Substitutions in a nanobody designed against a MerR-type domain

The target is an HTH merR-type domain-containing protein from Actinomycetes.

Target sequence: MTTETLERDLTVSEVAEGAEVSISAVRFYEKHGLVSASRTSGNQRRFDRAAPCRIRVARVAQRIGMTVGEIRELLALLPEGEAPQPEHWVALYDAILDEGQRRVRILQRAMSDIMTGGKLCEVPVNDAEPTPRRVVPAR

Starting nanobody (VHH), numbered sequentially along the chain: QVQLQESGGGLVQPGGSLRLSCAASGFTSSIVMMRWYRQAPGEEREFVAFILVDDGKTNYADSVKGRFTISRDNGKNTLYLQMNSLKPEDTAVYFCVAVTRQAQRSWGQGTQVTVSS

Backbone model:
Amino acid sequence: MTTETLERDLTVSEVAEGAEVSISAVRFYEKHGLVSASRTSGNQRRFDRAAPCRIRVARVAQRIGMTVGEIRELLALLPEGEAPQPEHWVALYDAILDEGQRRVRILQRAMSDIMTGGKLCEVPVNDAEPTPRRVVPAR
Amino acid sequence: QVQLQESGGGLVQPGGSLRLSCAASGFTSSIVMMRWYRQAPGEEREFVAFILVDDGKTNYADSVKGRFTISRDNGKNTLYLQMNSLKPEDTAVYFCVAVTRQAQRSWGQGTQVTVSS
Repeated sequence: MTTETLERDLTVSEVAEGAEVSISAVRFYEKHGLVSASRTSGNQRRFDRAAPCRIRVARVAQRIGMTVGEIRELLALLPEGEAPQPEHWVALYDAILDEGQRRVRILQRAMSDIMTGGKLCEVPVNDAEPTPRRVVPAR
Repeated sequence: QVQLQESGGGLVQPGGSLRLSCAASGFTSSIVMMRWYRQAPGEEREFVAFILVDDGKTNYADSVKGRFTISRDNGKNTLYLQMNSLKPEDTAVYFCVAVTRQAQRSWGQGTQVTVSS
């Protein structure tokens, strides 16, 4: 199987256009290590052709509530300097979908707890100091 | 089709260690990622860790980072989870999952881990 090396030939503007985000968003993602650039002899940023897709993936992950740090760790699964293979995209999409489904289940549980009144917060009835006794399990 | 069988669960004291194994068989060449999940009684399944088949890159849930290590052997048909500094909160049934190139998931039957004094 041939591994394709990615040239770093996209400008900030081309990445922004391809990802449908502002130039400042591209700089934000670069600052936080979600995309990377090299510099030309004229000191201008250049990104590889995977950069717009990395940003699109990052935006979806942010929408489901993942932090920038979590997204950076997930995107680190992609190879550097080489075109990502279908296996890499499957892994990313599966991980993001799984996290989204988990958050849906957490929300559904919280709504059920509101309806039943029993699981949001337990405050001692005979005690002047309220003490949270449970945390809704993360899924 | 991929078939998975977990082993290595048991009873352990807090602070102890266990190593779980997951043997994969069948059409294993299609597997691109393997994962561990766990489920405590009355709770939803929780992601623990995954490893990519291609280059061995890993990812962990925050609750287990620094304590658990996911790995695969050189034969590439066995997944491991090394669990150190175990806590009562780690008590659960642990499941192995294989994800194929076609994004299909195969689940094992699970192995019980109990952390209690």

All structures and binding outcomes here are computed, and none has experimental support.

The first variant, D54S in CDR2, has higher predicted affinity than the starting design. D54 hydrogen-bonds to target H88, whereas serine only grazes it. The lost bond does not explain the gain, but removing a negative charge near target E87 may help. D54S enters the baseline, the best design so far.

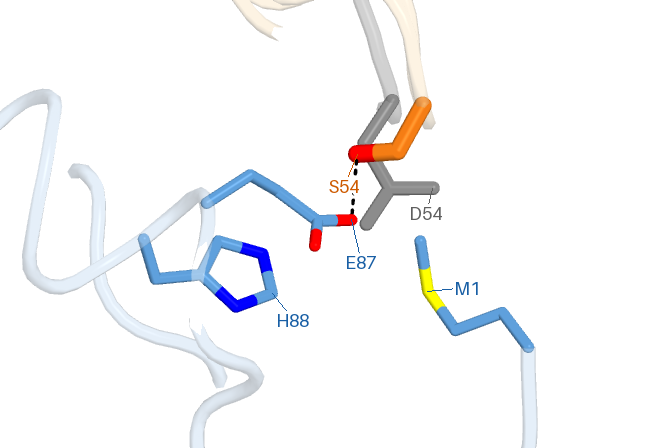
D54S near target E87 and H88, with the old side chain gray, the new one orange and target residues blue. Only one of the repeated predictions is pictured each time, with dashes for its possible hydrogen bonds; the discussion ignores those that don't recur across predictions.

With V32F in CDR1, predicted binding is severely impaired. V32 rests against target E87 and V90, but the variant yields no reliable bound model. The larger ring may be hard to accommodate in this design, and valine stays.

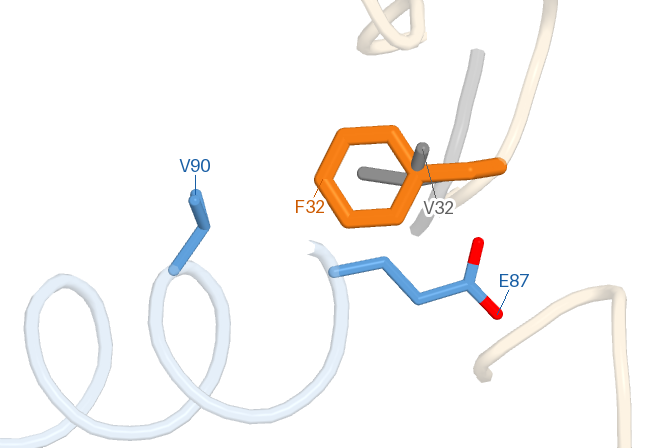
V32F beside target E87 and V90.

The R35T/L52D variant probably binds much worse. In the baseline, CDR1 residue R35 forms salt bridges with target D94 and D98, while CDR2 residue L52 lies at the fringe of target H88 and A91. The variant cannot be placed with confidence. Removing a positive charge and adding a negative one plausibly suits this acidic helix poorly, although the two effects cannot be separated. Both are discarded.

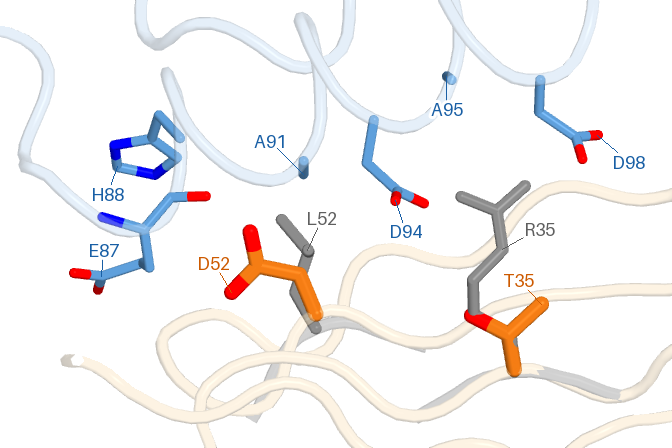
R35T/L52D laid onto the earlier design's pose, with target H88, A91, D94 and D98.

The M33F/F50M variant is predicted to associate more readily than the baseline. In CDR1, M33 packs against target A91 and D94, and phenylalanine extends this contact to V90. In CDR2, M50 keeps the contact that F50 makes with target L77. Broader nonpolar coverage of the helix may outweigh a new approach between like charges, binder D62 and target E73. Both substitutions are kept, with their individual contributions unresolved.

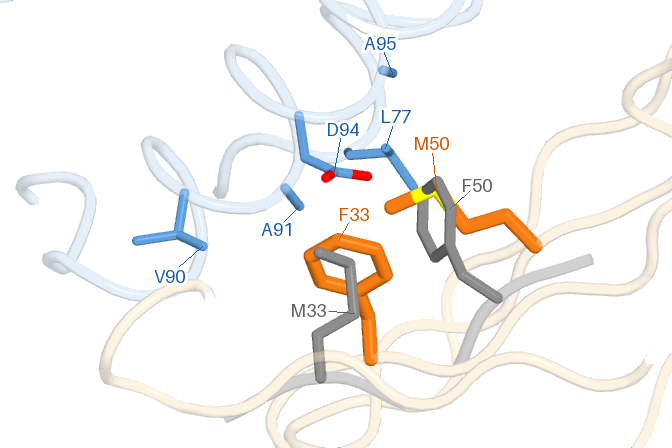
M33F/F50M with target L77, V90, A91 and D94.

Against this baseline, R35K/K57R is probably the stronger binder. R35 here bridges to target D94 and touches A95, whereas K35 pairs with both D94 and D98. In CDR2, K57 hydrogen-bonds to the backbone of target A76 and L78 and lies against L77. Arginine keeps only the A76 bond but spreads across L77, L78 and P79. Binder L52 also gains contact with target A91, and binder D55 bonds to target H88. Better charge pairing and wider loop contact could each contribute, and both substitutions carry forward.

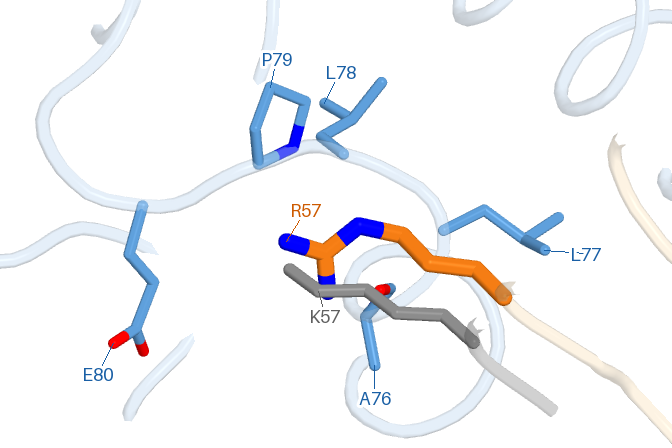
K57R with target A76, L77, L78 and P79.

R105H, in the binder's CDR3, raises predicted affinity. The arginine's salt bridges with target D94 and D98 give way to a single histidine hydrogen bond to D94, and binder K35 also loses its bridge to D98. Meanwhile, binder L52 and S54 settle against target H88 and E87, respectively, and binder D62 moves away from the like-charged target E70. The shorter side chain may allow better overall seating, which would offset the lost ion pairs. H105 joins the baseline.

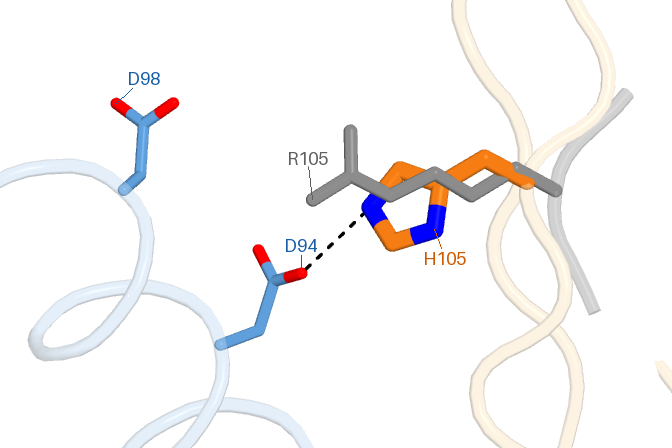
Binder substitution R105H with target D94 and D98.

The F33M/L52F pair brings a large impairment in modelled binding. M33 keeps target V90 and A91 but loses D94, while F52 adds target E87 to the leucine's contacts with H88 and A91. Binder R57 gains hydrogen bonds but no longer packs against target L77, and the salt bridge from binder K65 to target E73 disappears. These shifts suggest that the pair disturbs the fit across the site. Neither is retained.

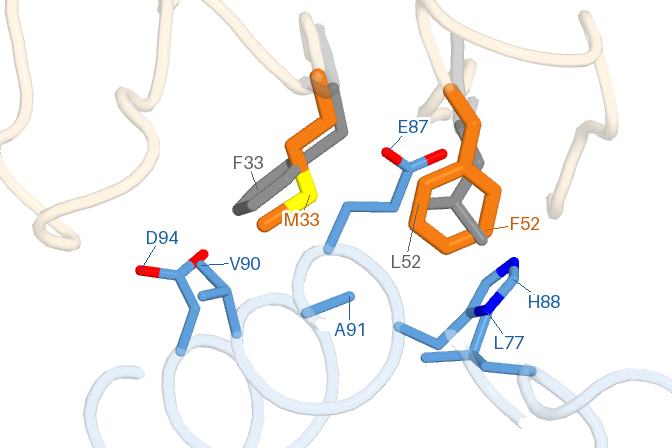
F33M/L52F with target E87, H88, V90, A91 and D94.

V32F, made on the current baseline, probably binds about equally well. Valine here contacts only target E87, while phenylalanine also reaches P86 and V90. Its earlier penalty therefore appears to depend on the surrounding binder residues. The added contact brings no evident benefit, and the baseline is unchanged.

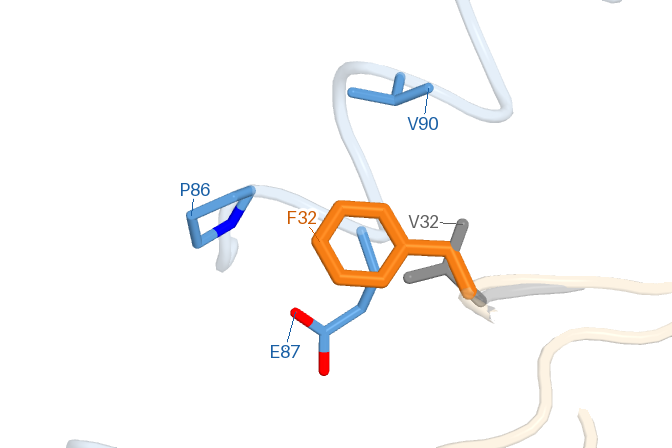
V32F with target P86, E87 and V90.

The F33R/R57Y variant is expected to associate far less readily, and no dependable complex emerges. It replaces the ring covering target V90, A91 and D94 with a charged group, and removes the arginine lying along target A76 to P79. A charge may be unwelcome over valine and alanine, and tyrosine may not reproduce the arginine's backbone bond. Either could be responsible, and both are dropped.

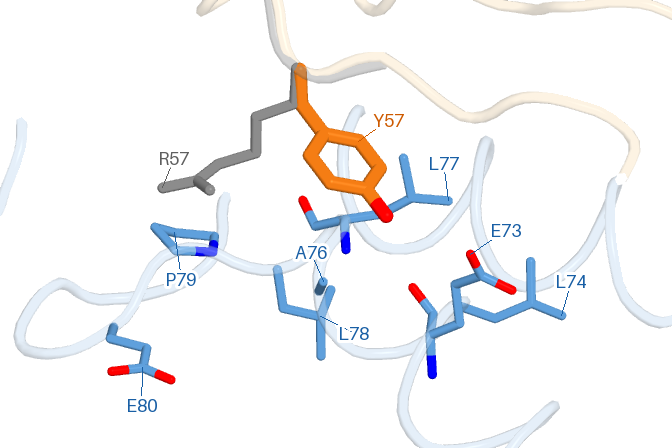
R57Y in the variant laid onto the earlier design's pose, with target A76 through P79.

Compared with the baseline, F33M alone is probably the weaker binder. Methionine retains target A91 and D94 but loses V90. This single reversion supports a contribution from the broad, rigid ring, so F33 stays. The decline is smaller than with F33M/L52F, suggesting that L52F adds a penalty in that pair.

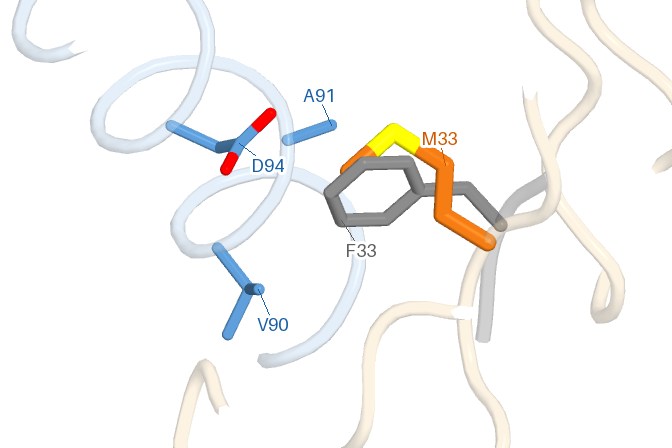
F33M with target V90, A91 and D94.

Variant V32F/F33M has lower predicted affinity. F32 extends the valine's contact from target E87 to V90 and A91, while M33 again gives up V90. Binder L52 and S54 lose their packing against target H88 and E87. A ring at position 32 apparently cannot stand in for one at 33, and the pair is set aside.

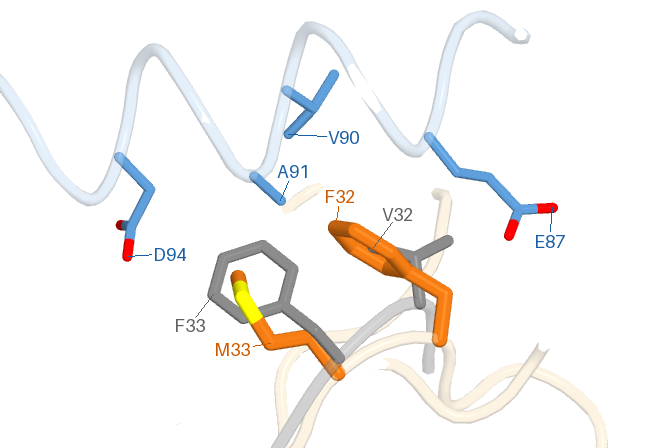
V32F/F33M with target E87, V90, A91 and D94.

When the binder carries F33T/H105L, computed binding is sharply impaired. T33 only brushes target A91, leaving the phenylalanine's patch largely uncovered, and the leucine side chain cannot make the histidine's hydrogen bond to target D94. Both losses plausibly matter, despite a new contact between binder L52 and target L77. The baseline stands.

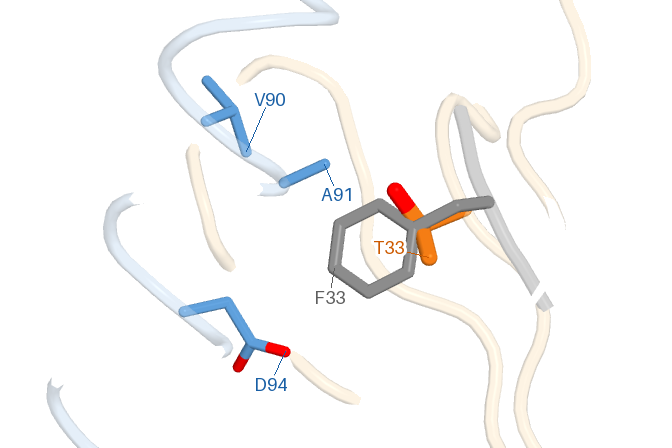
F33T with target V90, A91 and D94.

The V32I/G56N variant probably binds about as well as the baseline. Isoleucine adds target V90 to the existing E87 contact, while CDR2 position 56 makes no lasting target contact as either glycine or asparagine. As with F32 on this baseline, reaching V90 does not appear sufficient for a gain. Neither substitution is adopted.

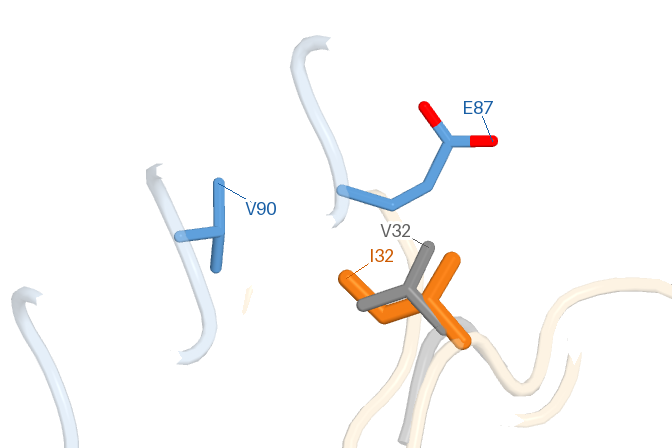
V32I with target E87 and V90.

The V32M/T58F variant is predicted to associate more readily. M32 contacts target E87 and V90, where valine reaches only E87. CDR2 position 58 scarcely meets target L77 before or after. Framework residue E43 gains a salt bridge with target R109, and binder M50 shifts from target L77 to A91. Since isoleucine makes the same contacts as M32, the gain may reflect a subtle repositioning, which cannot be assigned to either substitution. Both are kept.

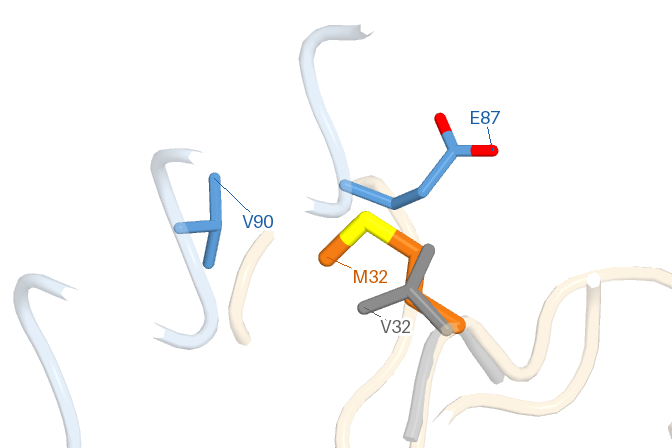
V32M with target E87 and V90.

Relative to this baseline, F33N/R57I is probably a far weaker binder, with no trustworthy bound model. Asparagine offers a small polar group in place of the ring over target V90, A91 and D94. Isoleucine lacks the arginine's reach and its hydrogen bond to the backbone of target A76. Both substitutions may remove important contacts, and neither is kept.

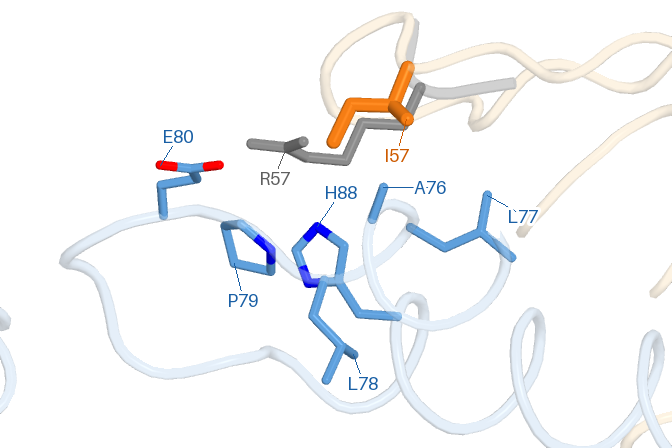
R57I with target A76 through P79.

The best design overall carries V32M, M33F, R35K, F50M, D54S, K57R, T58F and R105H. It is predicted to bind far better than the starting nanobody, with a confidently modelled interface.

Final sequence: QVQLQESGGGLVQPGGSLRLSCAASGFTSSIMFMKWYRQAPGEEREFVAMILVSDGRFNYADSVKGRFTISRDNGKNTLYLQMNSLKPEDTAVYFCVAVTRQAQHSWGQGTQVTVSS

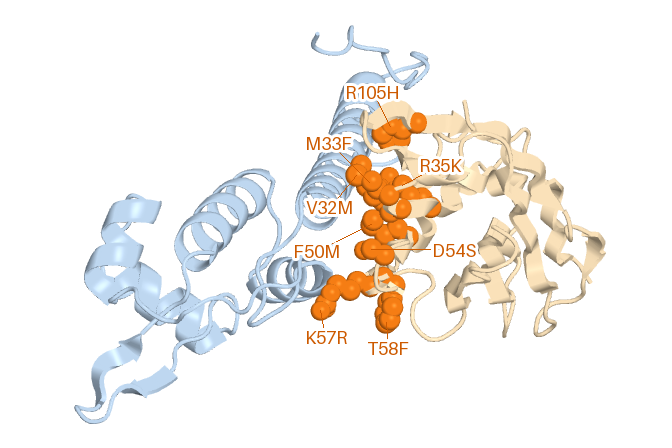
The final complex, with the target pale blue, the binder pale orange and side chains that differ from the start as orange spheres.

The predictions favor a binder that covers the target helix from E87 to D98 and also holds the A76 to P79 segment. The clearest preference is for phenylalanine at binder position 33, over target V90, A91 and D94. Target D94 and D98 suit a positive charge at binder position 35, supported by hydrogen bonds from binder Y37 and H105, the latter preferred to arginine. Binder R57 supplies a long side chain that bonds to the target backbone and lies along the loop, although it is never varied alone.

Around this core, the favored design has nonpolar side chains at binder positions 32, 50 and 52, serine at 54, and a hydrogen bond from binder D55 to target H88. Binder E43 and K65 add peripheral salt bridges to target R109 and E73. Binder D62 remains near the like-charged target E70 and E73, an untested possible liability. The predictions argue against replacing F33, against aspartate at 54 and, on evidence from paired substitutions only, against losing the basic residues at 35 and 57 or placing an acidic or aromatic side chain at 52.